# Changing a nanobody against peptide deformylase

The target is bacterial peptide deformylase, the enzyme that removes the formyl group from newly made proteins. The binder is a 119-residue nanobody.

Target sequence: MGLLEIKKYPNPILREKCSSVKEITEEIKKLIKNMFETMYANDGVGLAAPQVGIKKRVIVVDVGQMPIALVNPKILKKKRKTWSMTEGCLSLPEIAVEVKRPQEVEIEGLDKYGKKVNMKVSGFLSRSLQHEIDHLDGILIIDKVGFLKKRRLIKQLMKITS

Starting design: QVQLVESGGGLVQAGGSLRLSCAASGITSSGYSLGWYRQAPGKERELVAGIRSSTGYTYYADSVKGRFTISRDNAKNTVYLQMNSLKPEDTAVYYCAARVFDKGEETYWGQGTQVTVSS

Numbering runs sequentially along each chain, without an antibody scheme. All structures and binding outcomes here are computed, and none has been measured.

The starting design surrounds the target's loop residue D43 with framework residues Y37 and L47, Y59 of CDR2 and R99 of CDR3, which forms a salt bridge to it. Also in CDR2, R52, Y57 and Y59 lie against the target's helical Y40, while R52 hydrogen-bonds to the backbone of target G44 and D62. In CDR3, F101 rests on a hydrophobic patch of target V45, V63 and F124.

Every change is to the binder. Each variant is compared with its parent, the best design so far, which stays in place until a variant beats it.

## S54H

Problem: Does S54H leave predicted affinity intact?

Solution: No, predicted affinity drops. In CDR2, S54 hydrogen-bonds to target D62 and lies against target Q65. With histidine, the binder cannot be placed reliably. Its rigid, polar ring may fit poorly beside this loop.

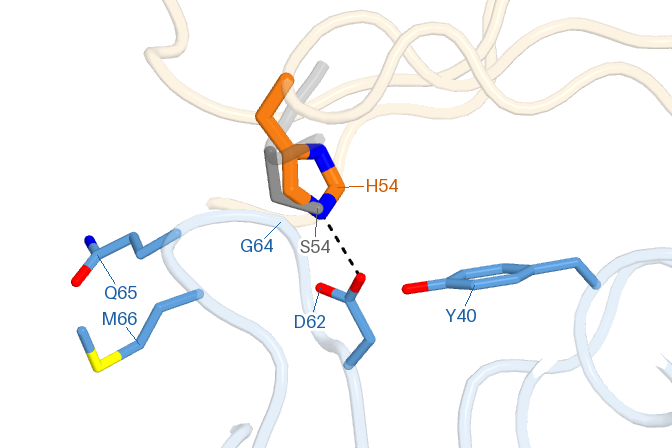
S54H near target Y40, D62, G64, Q65 and M66, with the old side chain gray, the new one orange and target residues blue. Each close-up shows one of several predicted models, with close polar atoms joined by dashes; the text counts only contacts that most of the models share.

## Y59P

Problem: Suppose the budget covers only variants predicted to improve binding. Does Y59P qualify?

Solution: It doesn't; predicted binding goes down. Y59 covers target Y40, A41 and D43 and hydrogen-bonds to D43. The proline variant has no dependable binding mode, plausibly because proline supplies neither the aromatic surface nor the hydroxyl, and may distort the strand.

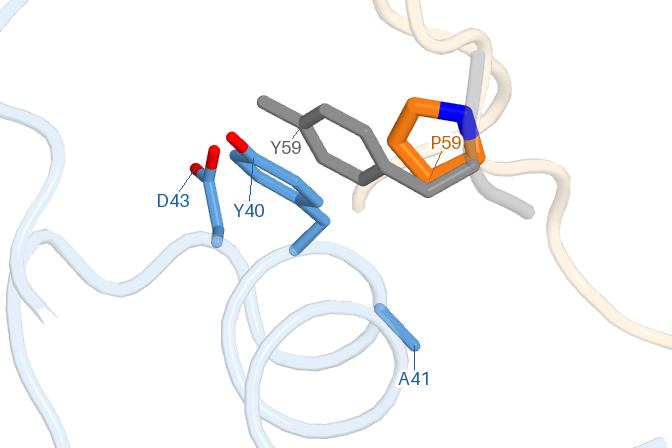
Y59P beside target Y40, A41 and D43.

## D102E

Problem: For predicted binding, is D102E an upgrade or a downgrade?

Solution: Neither; it is a sideways move. At this CDR3 position, aspartate and glutamate both just graze target F124. With the charge kept and so little contact, the extra length seems to matter little in this parent.

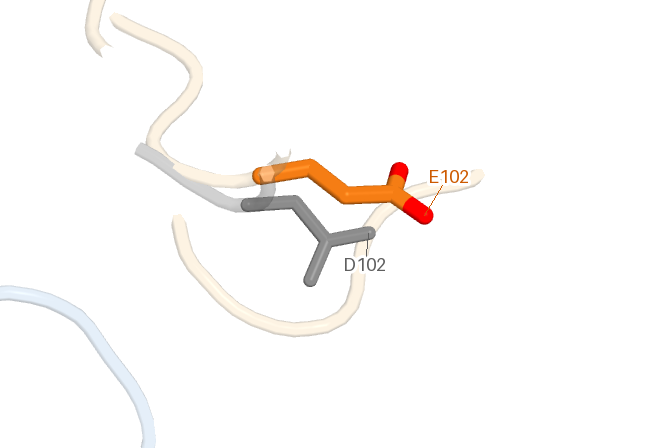
D102E, with no target residue close enough to be drawn.

## E105P

Problem: Is E105P tolerated without loss of predicted affinity?

Solution: Yes, and predicted affinity even improves greatly. E105 in CDR3 lies against target F124, whereas P105 meets target T86 and G88. Elsewhere, binder S33 gains a hydrogen bond to target D43, binder D102 settles against target F124, and binder Y59 stops pressing on D43.

Proline restricts the backbone, so it may hold CDR3 in a useful shape while removing a charge from beside a hydrophobic ring. E105P is carried forward as the new parent.

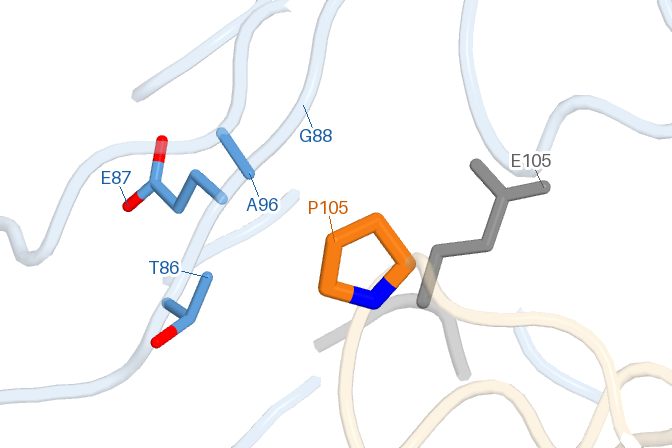
E105P near target T86, E87, G88 and A96, with the old binder laid onto the new pose.

## S33L+Y57H

Problem: Does S33L+Y57H preserve predicted affinity?

Solution: No, it falls sharply in the prediction. In the parent, S33 of CDR1 hydrogen-bonds to target D43 and Y57 leans on target Y40. The variant's placement is uncertain. Leucine cannot make that bond, and histidine offers a less hydrophobic face, but neither change is tested alone.

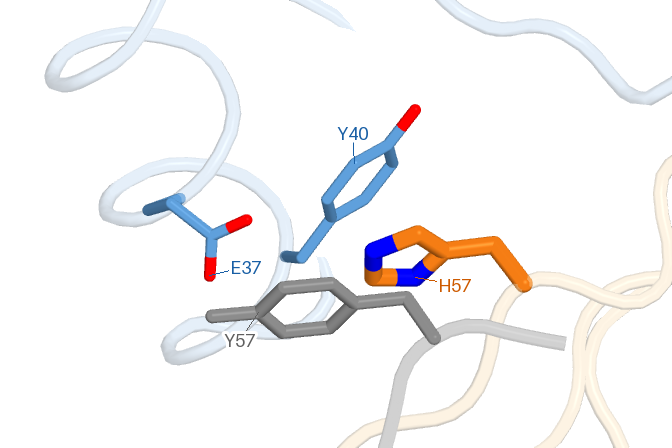
Y57H beside target E37 and Y40.

## G31F

Problem: If only predicted improvements are affordable, does G31F qualify?

Solution: It doesn't; predicted binding goes down steeply. G31 in CDR1 only brushes target V63 and G64, and phenylalanine leaves the complex without a convincing arrangement. The ring may be hard to accommodate among this parent's side chains, but the contacts do not establish a cause.

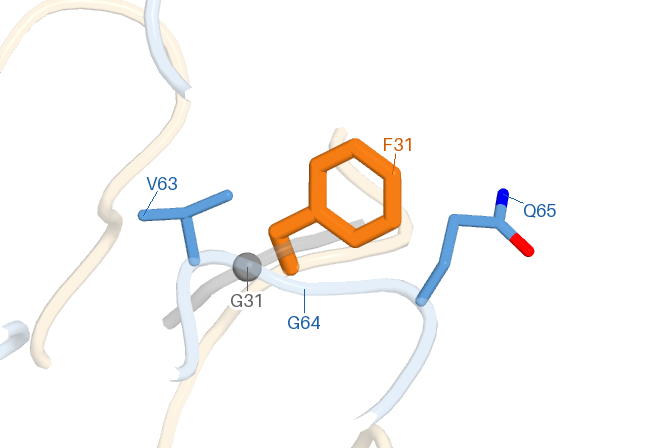
G31F near target V63, G64 and Q65.

## R99N

Problem: Is R99N a predicted upgrade or downgrade?

Solution: A downgrade in the model. R99 lies along target D43 and hydrogen-bonds to its backbone. N99 still hydrogen-bonds to D43, but is shorter and neutral, so it probably complements this acidic spot less well.

Binder Y59 regains contact with target D43, binder P105 trades target T86 for M85, and binder D102 leaves target F124. Binder E44 also approaches target E94, a potentially repulsive pairing.

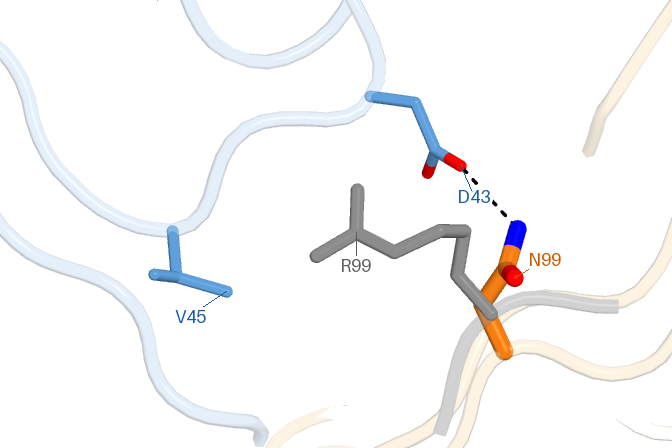
R99N beside target D43 and V45.

## D102E on the E105P parent

Problem: Is D102E tolerated here without loss of predicted affinity?

Solution: No, some predicted affinity is lost. D102 now sits against target F124, and glutamate keeps only a glancing contact. Binder P105 meanwhile switches from target T86 to F124. A change that was neutral earlier seems to cost something once the residue takes part in the interface.

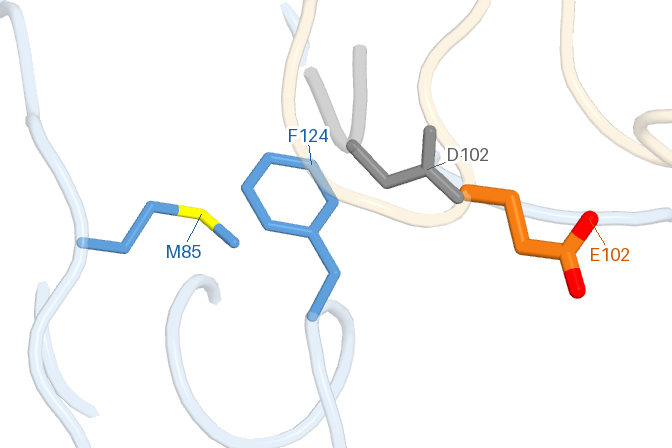
D102E near target M85 and F124.

## R52K

Problem: Does R52K leave predicted affinity intact?

Solution: No, modelled affinity drops. Lysine keeps the contact with target Y40 but loses arginine's hydrogen bonds to the backbone of target G44 and D62. The pose shifts: binder S33, Y59 and D102 lose contacts with target D43, A41 and F124 respectively, while binder Y37 and P105 gain them with D43 and F124.

Both side chains are positive, so the difference probably lies in arginine's broad guanidinium group, which can bridge separate backbone oxygens.

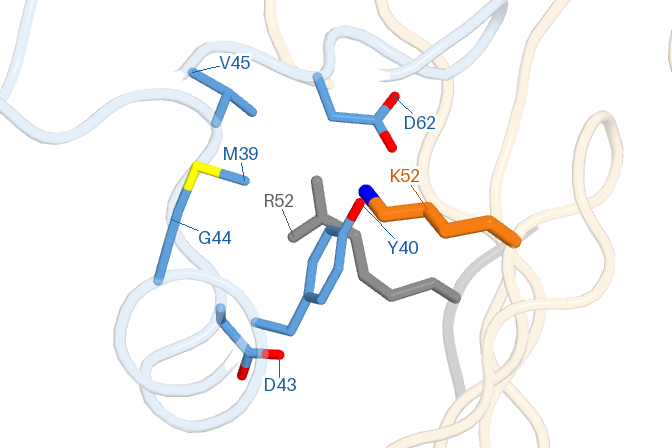
R52K among target M39, Y40, D43, G44, V45 and D62.

## T55S

Problem: With funds only for predicted gains, does T55S qualify?

Solution: It doesn't; predicted binding is flat. T55 in CDR2 touches target P67, while serine merely skims target D62 and G64. Threonine's methyl group appears to contribute little.

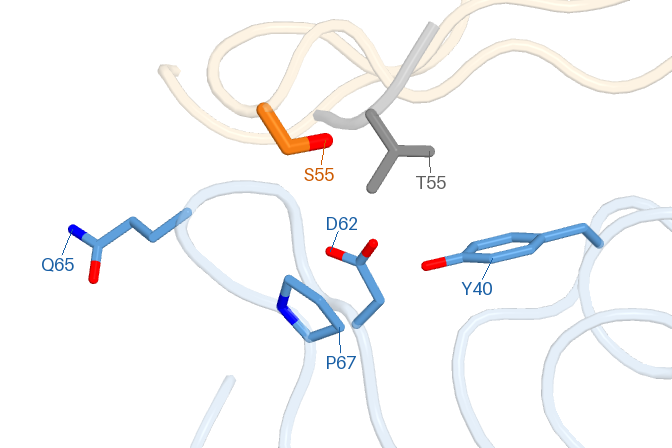
T55S near target Y40, D62, Q65 and P67.

## S54L

Problem: For predicted binding, is S54L an upgrade or a downgrade?

Solution: A predicted upgrade. In this parent, S54 hydrogen-bonds to target D62 and touches target G64. Leucine gives up the bond and lies across target G64 and Q65.

The bond is therefore dispensable, and its loss alone is unlikely to explain S54H. A flexible, nonpolar side chain may fit this loop better than histidine's ring, although the parents differ. S54L joins E105P in the new parent.

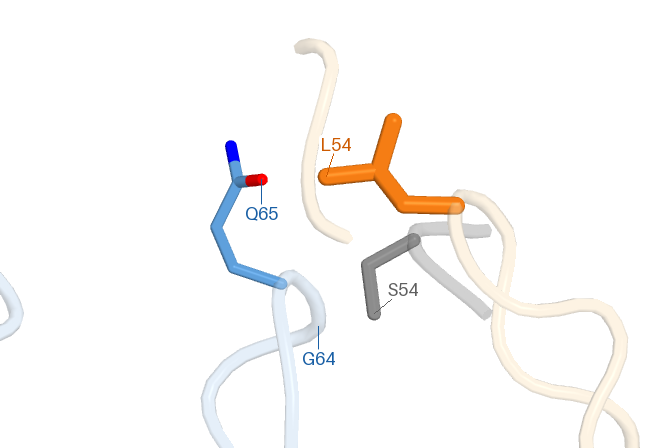
S54L beside target G64 and Q65, with the old binder laid onto the new pose.

## F101V+D102V

Problem: Is F101V+D102V tolerated without loss of predicted affinity?

Solution: No, the predicted loss is large. F101 spans target V45, V63 and F124, and D102 also touches F124. With valines, no trustworthy pose emerges. Valine may be too short to cover the patch from position 101, though D102V could share the blame.

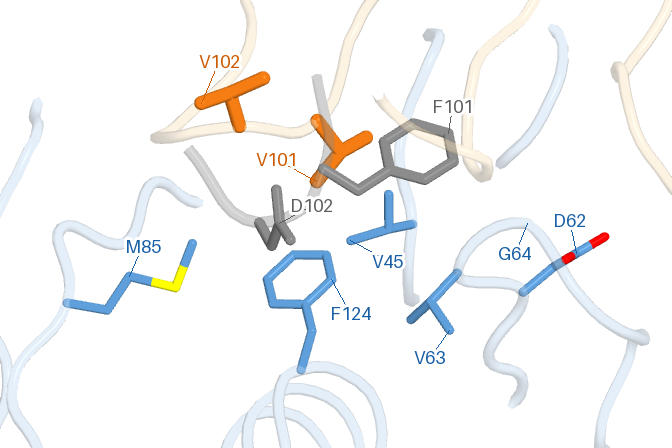
F101V+D102V near target V45, D62, V63, G64, M85 and F124.

## Y59E

Problem: Does predicted affinity survive Y59E?

Solution: No, predicted affinity plunges. Y59 rests on target Y40 and hydrogen-bonds to target D43, whereas the glutamate variant cannot be positioned with confidence. As with proline, losing the ring probably hurts, and a negative charge beside D43 may add repulsion.

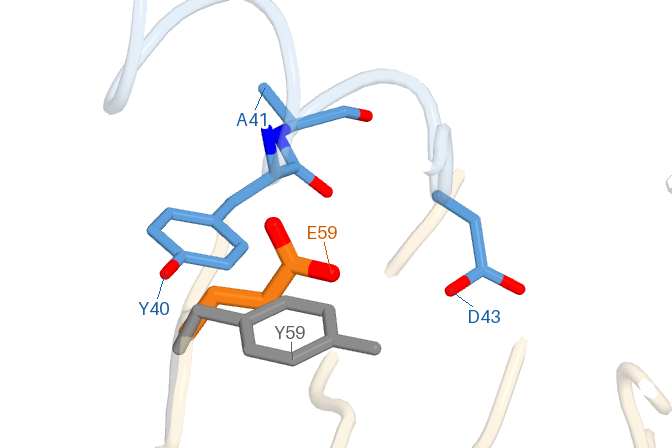
Y59E near target Y40, A41 and D43, with the variant laid onto the earlier design's pose.

## R52L+Y59F

Problem: Does R52L+Y59F qualify for a budget reserved for predicted improvements?

Solution: It doesn't; predicted binding goes far down. Both parent residues touch target Y40. R52 also forms a salt bridge with target D43 and bonds to the backbone of target G44 and D62, while Y59 hydrogen-bonds to D43.

The new side chains can make none of these polar contacts, and the pose becomes unreliable. R52K makes the arginine a likely culprit, but the cost of Y59F alone is unknown.

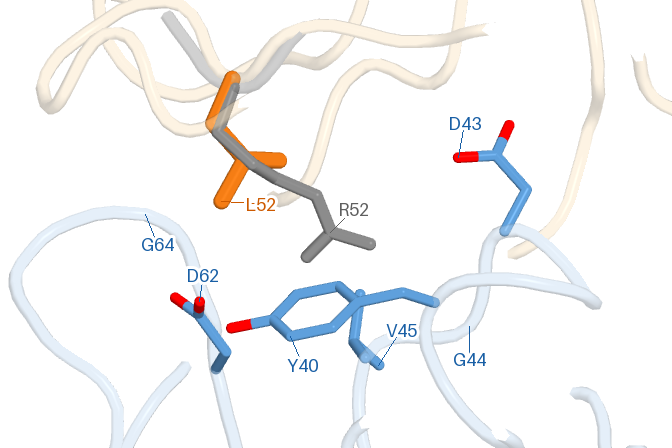
R52L among target Y40, D43, G44, V45, D62 and G64, with the variant laid onto the earlier design's pose.

## Y57I+G104T

Problem: Is Y57I+G104T a predicted upgrade or downgrade?

Solution: A large upgrade in the prediction. Isoleucine keeps tyrosine's contact with target Y40. In CDR3, G104 grazes target M85 and T86, while threonine grazes target W83.

The pose shifts. Binder Y37 and L47 close against target D43, and binder R52 against target D62. Binder S33, L54 and D102 lose contacts with target D43, G64 and F124 respectively. A compact hydrophobe at 57 or a less flexible backbone at 104 might allow this seating, but neither can be credited alone. Both changes enter the new parent.

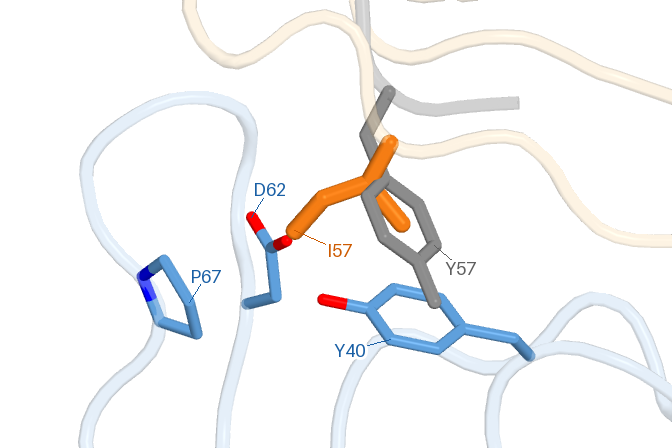
Y57I near target Y40, D62 and P67.

## Y59R

Problem: Is Y59R tolerated without loss of predicted affinity?

Solution: No, much predicted affinity is lost. Y59 here contacts target Y40, and arginine leaves the binding mode unresolved. A positive charge might seem to suit nearby target D43, but both charges and proline have now fared badly, suggesting that tyrosine's shape matters.

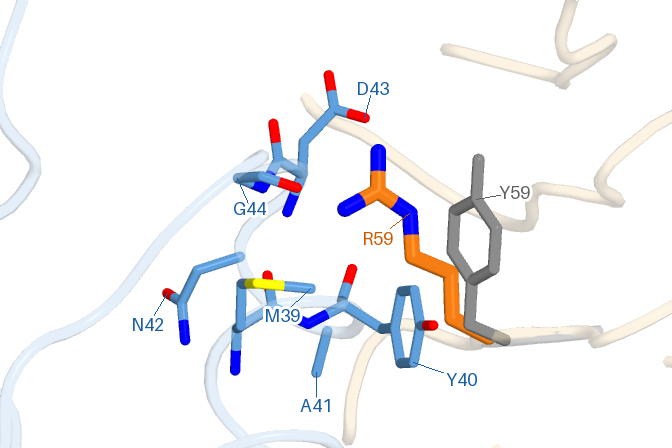
Y59R near target M39, Y40, A41, N42, D43 and G44, with the variant laid onto the earlier design's pose.

## G31Y+F101M

Problem: Does G31Y+F101M leave predicted affinity intact?

Solution: Yes, predicted affinity is about the same. Y31 lies against target G64 and Q65, which glycine scarcely reached. M101 keeps phenylalanine's contacts with target V63, G64 and F124 but loses V45.

Methionine may be long and hydrophobic enough to substitute, or a gain may be masking a loss. Despite G31F, a ring at 31 can evidently fit in some settings. The parent stays.

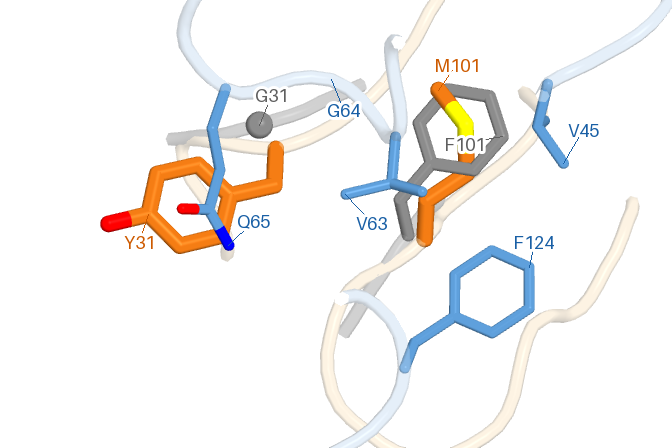
G31Y+F101M near target V45, V63, G64, Q65 and F124.

## T55P+I57V

Problem: If only predicted gains are worth buying, does T55P+I57V qualify?

Solution: It doesn't; predicted binding falls heavily. T55 rests on target M66, whereas proline only skims target Q65 and P67. V57 still touches target Y40, and binder S53 gains a hydrogen bond to the backbone of target G64.

These modest differences do not explain so large a loss. Proline may strain CDR2, or valine may cover Y40 less fully.

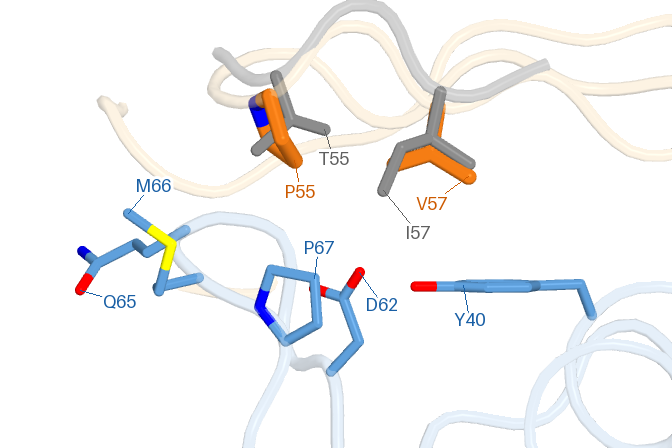
T55P+I57V near target Y40, D62, Q65, M66 and P67.

## What the target wants

The best design is S54L+Y57I+G104T+E105P. It is predicted to bind far better than the start, with a confidently modelled interface.

Final design: QVQLVESGGGLVQAGGSLRLSCAASGITSSGYSLGWYRQAPGKERELVAGIRSLTGITYYADSVKGRFTISRDNAKNTVYLQMNSLKPEDTAVYYCAARVFDKTPETYWGQGTQVTVSS

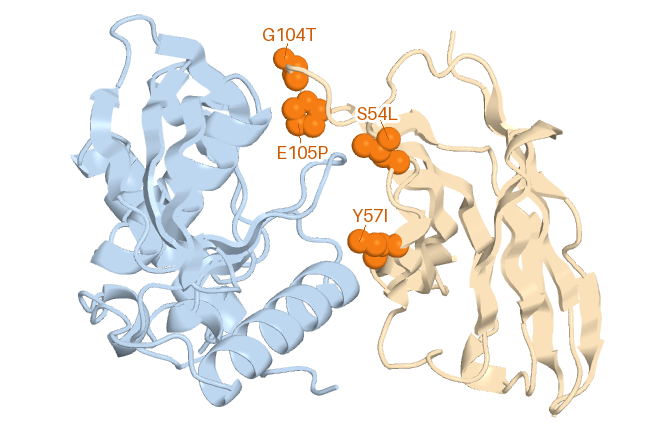
The whole final complex, with the target pale blue, the binder pale orange and side chains that differ from the start as orange spheres.

The predictions favor arginine at binder positions 52 and 99. In the best design, R52 forms a salt bridge and a backbone hydrogen bond with target D62, and R99 does the same with target D43, which binder Y37 and L47 also enclose.

Around target Y40, they favor tyrosine at binder 59 and isoleucine at 57, the latter supported only together with T104. Binder 54 does well with leucine against target Q65, and 55 with a small residue such as threonine or serine.

At target V45, V63 and F124, they favor a large hydrophobic side chain at binder 101: phenylalanine, or possibly methionine. Proline is preferred at binder 105, where it ends up against target M85 and F124.

The predictions argue against lysine at binder 52, asparagine at 99, histidine at 54, proline or a charge at 59, and valines at 101 and 102 together. Changes at 31 and 102 appear to depend on their surroundings, so they need rechecking in each new parent.